Designing an antibody Fv against ferrous iron transport protein A

The target is ferrous iron transport protein A from Gammaproteobacteria, a small protein involved in bacterial iron uptake.

Target sequence: MLTLWDAPKGASVTITGLKQGLHQLVLNRLSEMGLDQGQTVLCLRRSPFNGPVVVAIADCVYSLEQQIASHIFIQPLS

The starting binder is an antibody Fv with a heavy chain (HC) and a light chain (LC): VH: QVQLVESGAEVKKPGSSVKVSCKASGGTFSTYSYSWVRQAPGRGLEWMGRFTSVFDTANYAQNFPGRVTITADKSTSTVYMELRSLTSDDTAVYYCARATNAGILDVWGQGTMVTVSS VL: AIRMTQSPSTLSASVGDRVTITCRASQTIYYDLAWYQQKPGKAPKLLIYDASTLQSGVPSRFSGSGSGTEFTLTISSLQPDDFATYYCQQTLDTLLVTFGQGTRLEIK

Predicted complex (target, then binder):
Amino acid sequence: MLTLWDAPKGASVTITGLKQGLHQLVLNRLSEMGLDQGQTVLCLRRSPFNGPVVVAIADCVYSLEQQIASHIFIQPLS
Amino acid sequence: QVQLVESGAEVKKPGSSVKVSCKASGGTFSTYSYSWVRQAPGRGLEWMGRFTSVFDTANYAQNFPGRVTITADKSTSTVYMELRSLTSDDTAVYYCARATNAGILDVWGQGTMVTVSS
Amino acid sequence: AIRMTQSPSTLSASVGDRVTITCRASQTIYYDLAWYQQKPGKAPKLLIYDASTLQSGVPSRFSGSGSGTEFTLTISSLQPDDFATYYCQQTLDTLLVTFGQGTRLEIK
Repeated sequence: MLTLWDAPKGASVTITGLKQGLHQLVLNRLSEMGLDQGQTVLCLRRSPFNGPVVVAIADCVYSLEQQIASHIFIQPLS
Repeated sequence: QVQLVESGAEVKKPGSSVKVSCKASGGTFSTYSYSWVRQAPGRGLEWMGRFTSVFDTANYAQNFPGRVTITADKSTSTVYMELRSLTSDDTAVYYCARATNAGILDVWGQGTMVTVSS
Repeated sequence: AIRMTQSPSTLSASVGDRVTITCRASQTIYYDLAWYQQKPGKAPKLLIYDASTLQSGVPSRFSGSGSGTEFTLTISSLQPDDFATYYCQQTLDTLLVTFGQGTRLEIK
């Protein structure tokens, strides 16, 4: 399975699940952002030097650190 | 059932290039990424880069600046690694490996010996 | 890049021993660690992923533990077939993959 960290700029992906091991507070924040199974996410850009990936989720823009994006499983939208 | 079969051993002169192929069979090529990992005699594993089929993208290790190109032919389920400007330090076995579950290398090719000698 | 450091570099042990190999990461990698076994002349073989999950077909004498920055591979009762080199790999950063330098397990 691929993760959100693997998505290039311009990719649209669907969330397929979360990798185990994230702290409960992190899981709560992801749920508040709408990062639920089945949600479409657009990768807007990638920061250099392993910086955060910037994504659009339901008309909101978020900056996700590598350690978070690497625990979000995805599949390509099309 | 998944197999990765690499091209045969090569002997190369310094300054030349080598292109190794890796054919995937017994699975779905488009749902995986494929890494190239080399190992010099008596040395450890050194990741060179990867190709991600669904995004048609490649990512490279920093210690091969400008020398490595990884490509694929989806119609033949084949990944290629080309290493340019060879030196004797590039003598190694070159493995292709399939990545699953966020980068776990679960299937490996048999390895391709590349010998660079003057 | 996430640096992975294994210890010891070489380990000598006898058949039946309990053996422990350590892998340390330069930053937290959560549970995102794999272990590989490699015998001379062969490709590496996946043993463990997600720090503690055994790959199908791997004997139950192998186990993994740890999280964050420190991880261990344990062989509970060493067998002659376990003589090999072991590598850890972080699986957090799939765009810049890194391995530990390896631990060579020798039979005493």

The site includes a largely nonpolar surface formed by the two ends of the target chain, around Met1, Leu2, Pro8, Phe73 and Ile74. It also takes in Trp5 and polar residues such as Asp6, Lys19, Asn50, Gln66, Gln67 and His71. Binder residues are marked HC or LC, and unmarked residues belong to the target. Numbering is sequential along each chain and follows no antibody scheme. The structures and binding effects described here may be plausible, but all are computed and none is measured.

1. Does HC A102P raise, lower or preserve binding to the target? It is predicted to raise it, and this variant becomes the current lead. HC Ala102, in CDR-H3, makes a backbone hydrogen bond with Met1. The proline instead rests against Met1, Leu2, Thr3 and Phe73, while HC Thr100 takes over the backbone bond to Met1. The ring probably helps by covering more nonpolar surface without leaving Met1 unpaired.

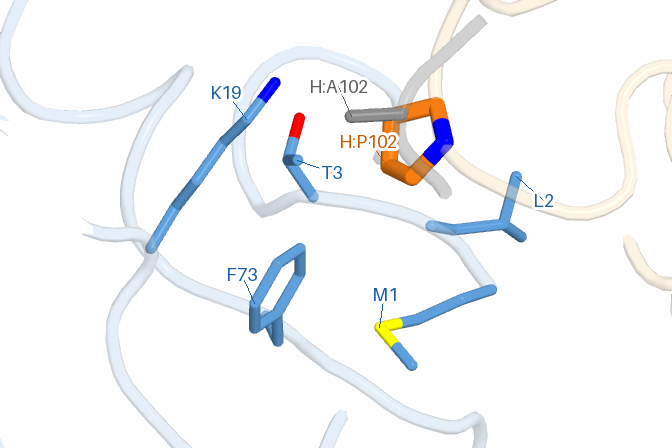
HC A102P is shown with the old side chain in gray, the new one in orange, and target residues Met1, Leu2, Thr3, Lys19 and Phe73 in blue. Dashes in these pictures mark polar contacts in a single prediction; the text counts only contacts that most of the models share.

2. In which direction does LC D32E+T91S+L95G shift affinity? Sharply downward, by prediction, with no reliable bound arrangement emerging. In the current lead, LC Asp32 forms a salt bridge with Lys19 and a hydrogen bond with His71, LC Thr91 grazes Lys19, and LC Leu95 lies against Trp5. Glutamate may be too long for the aspartate's partners, and glycine offers Trp5 no side chain, but the effects cannot be separated.

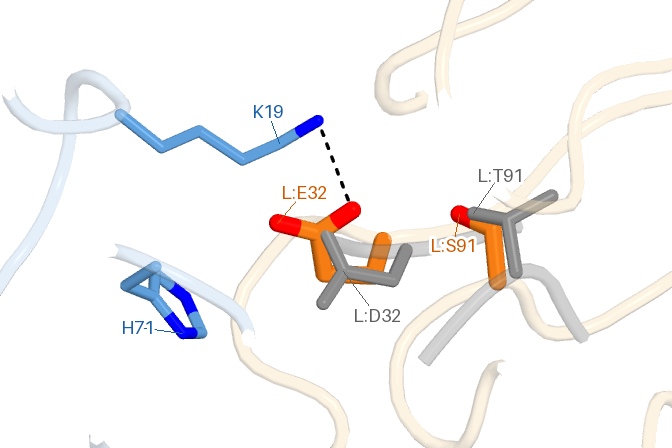
LC D32E+T91S is shown with target Lys19 and His71.

3. If you try HC Y32N+T100Q with LC Y30L, what outcome would you anticipate? An improvement is predicted, and all three edits enter the current lead. HC position 32 has no lasting target contact before or after, HC Gln100 keeps the backbone bond to Met1, and LC Leu30 meets Gln67 and His71 as the tyrosine does. Nearby, LC Tyr31 gains contact with Lys19 and a hydrogen bond to the Gln20 backbone, while LC Leu92 trades packing against Ser70 for Gln66. The benefit may come from this resettling, though no single edit can take the credit.

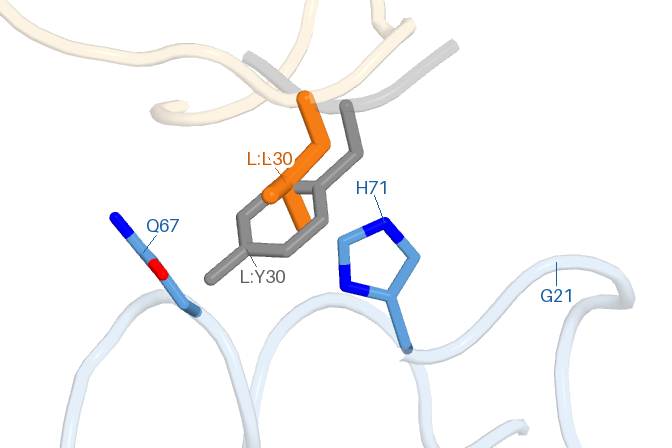
LC Y30L is shown with target Gly21, Gln67 and His71.

4. How does HC T31N with LC D93V+L95Q compare with the current lead? It is expected to underperform by a wide margin. HC Asn31 gains a backbone bond to Met1, and LC Gln95 adds hydrogen bonds to Trp5 and Asp6. However, LC Val93 loses the aspartate's hydrogen bonds to Trp5, Asn50 and Gln66, and LC Leu30 slips off His71. The new bonds apparently fail to make up for the disturbed network.

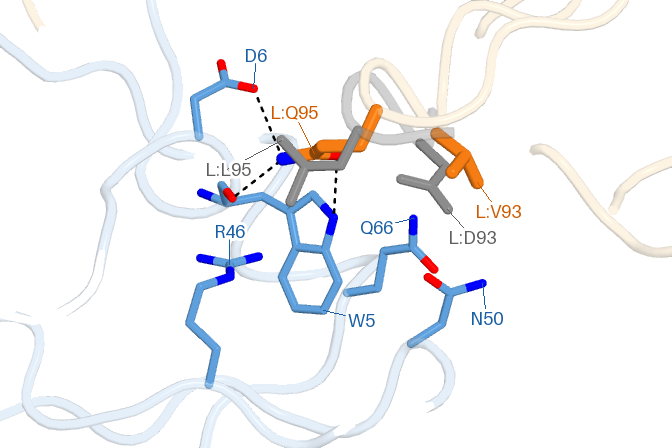
LC D93V+L95Q is shown with target Trp5, Asp6, Arg46, Asn50 and Gln66.

5. Is binding raised, lowered or preserved by LC L96I? It is predicted to be preserved, and the current lead stays as it is. LC Leu96, in CDR-L3, only brushes Asn50, and isoleucine makes no persistent contact. Exchanging similar nonpolar side chains at the fringe of the interface seems to matter little.

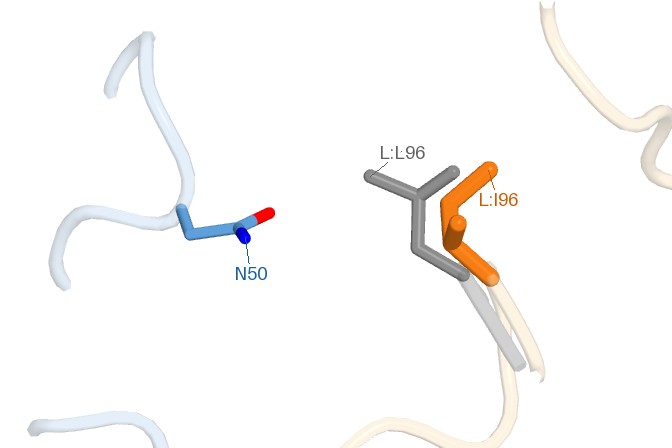
LC L96I is shown with target Asn50.

6. Which way does affinity move with HC P102I and LC D50A+L95F? Predicted affinity drops steeply, and the binder cannot be placed with confidence. The edits replace the proline lying against the target's first residues and Phe73, remove the charge that pairs LC Asp50 with Lys19, and enlarge the side chain facing Trp5. Lost attraction and poorer shape matching could both contribute.

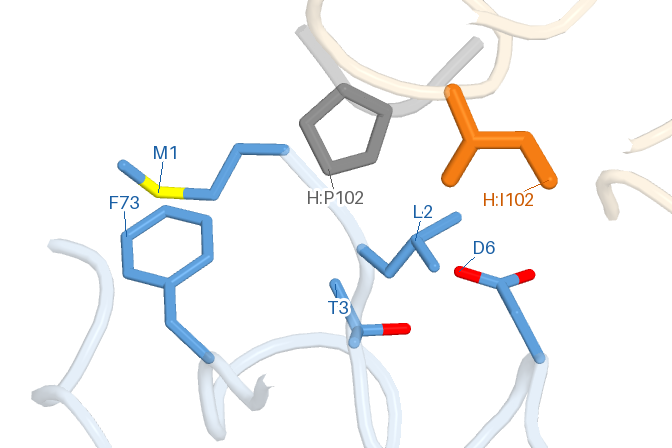
HC P102I is shown with target Met1, Leu2, Thr3, Asp6 and Phe73.

7. What would you anticipate from LC D50F? A decline in modelled binding. LC Asp50, in CDR-L2, forms a salt bridge with Lys19. Phenylalanine still touches the lysine but cannot balance its positive charge. Because the edit stands alone, it suggests that Lys19 is better served here by an acidic partner than by nonpolar contact.

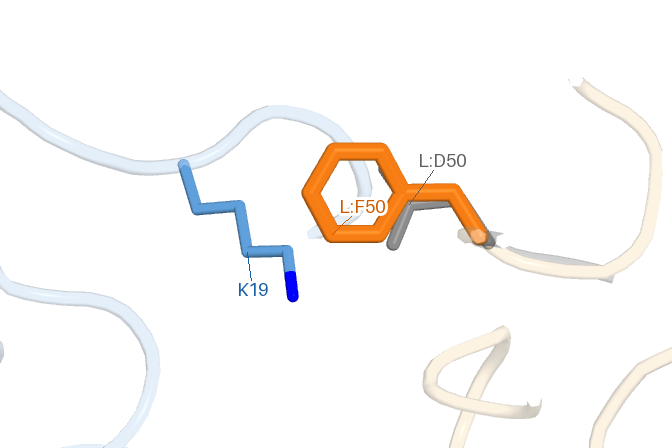
LC D50F is shown with target Lys19.

8. How does LC L30T fare against the current lead? It roughly matches it in the prediction, and leucine is retained. The smaller threonine hardly reaches Gln67 and His71, which LC Leu30 rests against. Meanwhile, LC Thr28 gains a backbone hydrogen bond to Gln67 and LC Asp32 settles against His71, so neighbors in CDR-L1 appear to compensate.

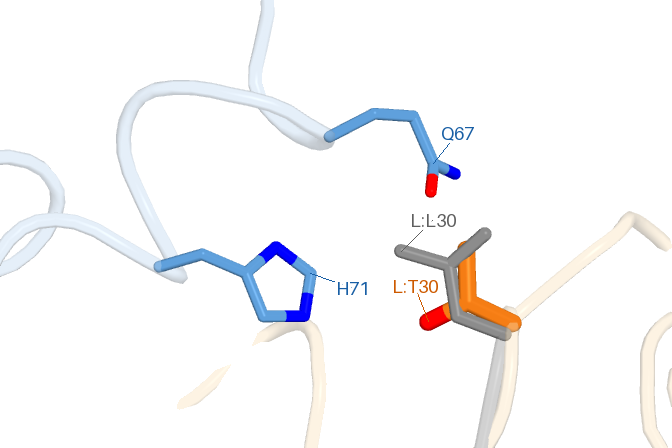
LC L30T is shown with target Gln67 and His71.

9. Does HC N101P strengthen, weaken or preserve binding? It is predicted to weaken it. Both asparagine and proline make only glancing contact with Met1, but the flanking residues suffer: HC Gln100 loses its backbone bond to Met1, and HC Pro102 loses Phe73. A second consecutive proline probably constrains CDR-H3 to a shape that fits less well.

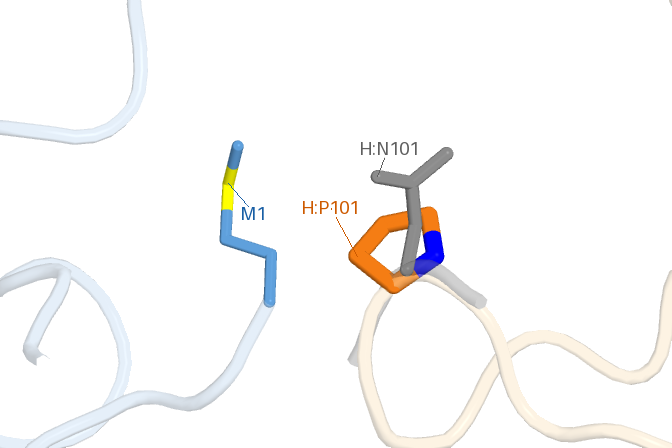
HC N101P is shown with target Met1.

10. In which direction do HC T31Y+F55L and LC D32V+T94S together shift affinity? Far downward in the prediction, leaving no trustworthy complex. In the current lead, HC Phe55 covers Leu2, Ala7, Pro8, Ala11, Val13 and Ile74, a patch leucine may fill less fully. Valine cannot reproduce the polar bonds of LC Asp32 to Lys19 and His71. Serine could in principle keep the bond from LC Thr94 to Asp6, and HC Thr31 only skims Met1, so the first two changes are likelier causes, though neither is isolated.

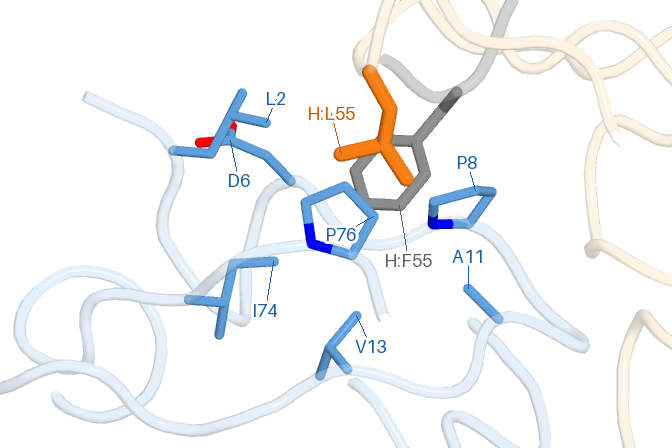
HC F55L is shown with target Leu2, Asp6, Pro8, Ala11, Val13, Ile74 and Pro76.

11. If you combine HC F55Y with LC Y31F+T94K+L96I, what should you expect? A large predicted decline, with no dependable binding geometry. The variant adds a hydroxyl at the nonpolar patch around Leu2 and Ile74, removes one from LC Tyr31, which bonds to the Gln20 backbone, and puts a long lysine where LC Thr94 bonds to Asp6. Since LC L96I is about neutral alone, the cost probably lies among the other edits.

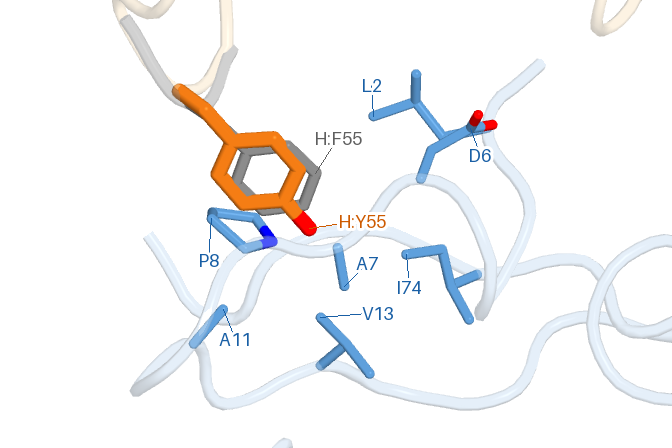
HC F55Y is shown with target Leu2, Asp6, Ala7, Pro8, Ala11, Val13 and Ile74.

12. How does HC F55D measure up to the current lead? It falls far short in computed binding. The phenylalanine's broad contact with the nonpolar patch shrinks to faint touches on Leu2, Pro8 and Pro76, and LC Asp93 also loses its hydrogen bond to Asn50. A short, charged side chain is poorly suited to covering hydrophobic surface, and this single edit points to HC position 55 as an anchor.

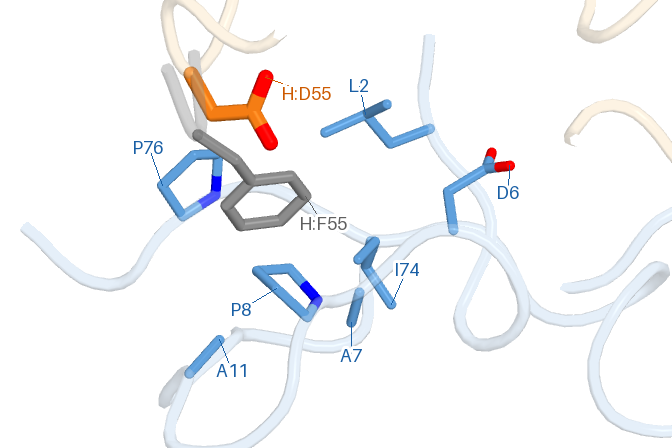
HC F55D is shown with target Leu2, Asp6, Ala7, Pro8, Ala11, Ile74 and Pro76.

13. Does HC Q100T+P102A with LC L30Y raise, lower or preserve binding? It is predicted to lower it greatly. All three edits restore starting residues. HC Thr100 and HC Ala102 both hydrogen-bond to the Met1 backbone, but the proline's packing against Met1, Leu2, Thr3 and Phe73 is gone. LC Tyr30 still meets Gln67 and His71, while LC Tyr31 loses Lys19 and Gln20, and LC Leu92 loses Gln67. Given the first variant, removing the proline is probably a substantial part of the cost.

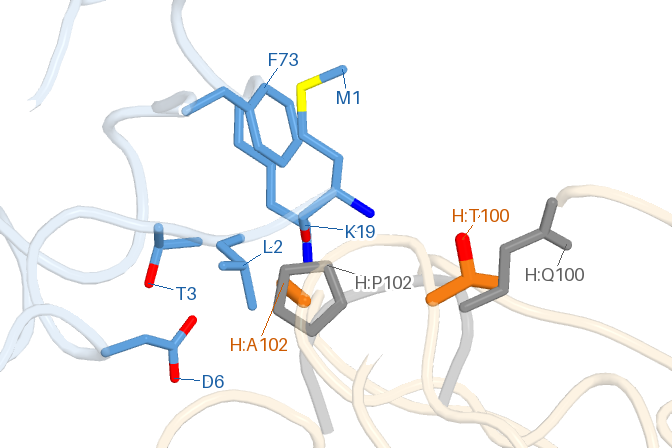
HC Q100T+P102A is shown with target Met1, Leu2, Thr3, Asp6, Lys19 and Phe73.

14. Which way does LC Y31I+D32E+L92Q move affinity? It is expected to fall sharply, and no convincing bound structure results. In the current lead, LC Tyr31 lies along Lys19, Gln20 and Gly21, LC Asp32 links Lys19 and His71, and LC Leu92 leans on Gln66 and Gln67 while its backbone bonds to Ser70. LC D32E also appears in the second variant, hinting that length matters as well as charge, but other edits accompany it both times.

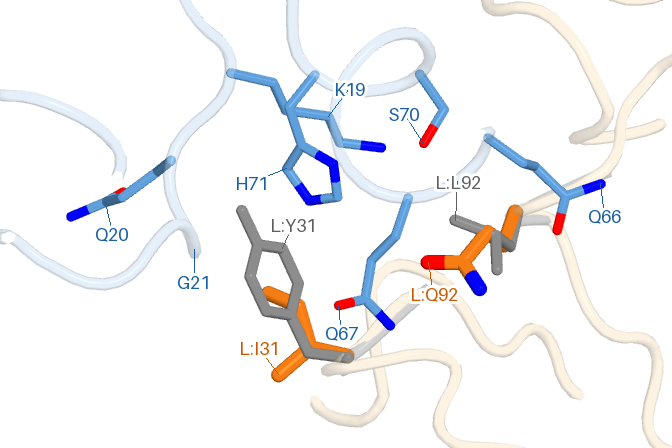
LC Y31I+L92Q is shown with target Lys19, Gln20, Gly21, Gln66, Gln67, Ser70 and His71.

15. What outcome would you anticipate from HC S53P+F55W+N101L with LC L30Y? An improvement in predicted binding, making this variant the current lead. HC Trp55 keeps most of the phenylalanine's contacts, giving up Val13 and reaching Asp6 and Pro76. HC Pro53 has no stable target contact, and HC Leu101 only grazes Met1, like the residues they replace. LC Tyr30 retains Gln67 and His71, while LC Leu92 loses Gln67. The larger aromatic ring is a plausible source of the gain, but changes in loop shape may contribute, and no edit is tested alone.

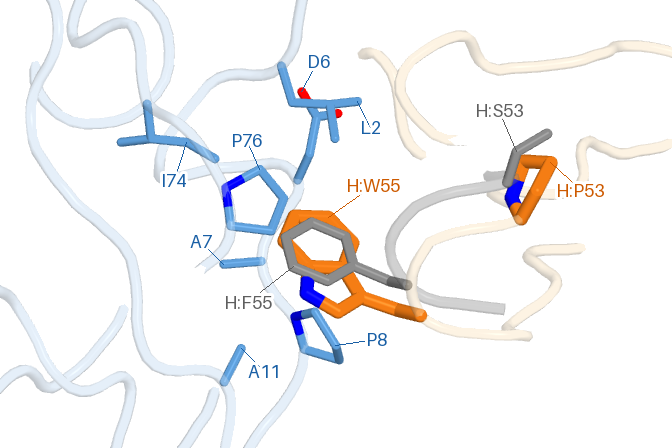
HC S53P+F55W is shown with target Leu2, Asp6, Ala7, Pro8, Ala11, Ile74 and Pro76.

Variant 15 is the best design overall, with a confidently modelled interface and far better predicted binding than the start. It carries HC Y32N+S53P+F55W+T100Q+N101L+A102P, and its light chain is back to the starting sequence.

Final sequence: VH: QVQLVESGAEVKKPGSSVKVSCKASGGTFSTNSYSWVRQAPGRGLEWMGRFTPVWDTANYAQNFPGRVTITADKSTSTVYMELRSLTSDDTAVYYCARAQLPGILDVWGQGTMVTVSS VL: AIRMTQSPSTLSASVGDRVTITCRASQTIYYDLAWYQQKPGKAPKLLIYDASTLQSGVPSRFSGSGSGTEFTLTISSLQPDDFATYYCQQTLDTLLVTFGQGTRLEIK

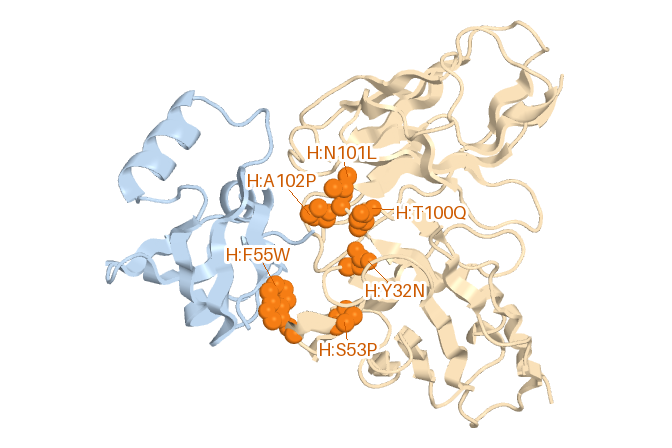
The whole final complex is shown with the target in pale blue, the binder in pale orange, and side chains that differ from the start as orange spheres.

What does this target want from a binder? On the heavy chain, the predictions favor a large hydrophobic aromatic residue at position 55, tryptophan or phenylalanine, over the patch around Leu2, Pro8 and Ile74. They also favor HC Pro102 against the target's first residues and Phe73, with a backbone bond from HC position 100 to Met1. HC Arg50 pairs with Asp6, although no variant tests it.

On the light chain, they favor short acidic side chains: LC Asp50 and LC Asp32 at Lys19, and LC Asp93 at Trp5 and Asn50. LC Thr94 bonds to Asp6, and LC Leu95 gives Trp5 a nonpolar neighbor. Of these, only LC Asp50 is tested alone, so the case for the others is less direct. LC positions 30 and 96 tolerate the alternatives tried.

The predictions argue against a small, charged residue at HC position 55, proline at HC position 101, and trading the light chain's salt bridges and hydrogen bonds for nonpolar contact.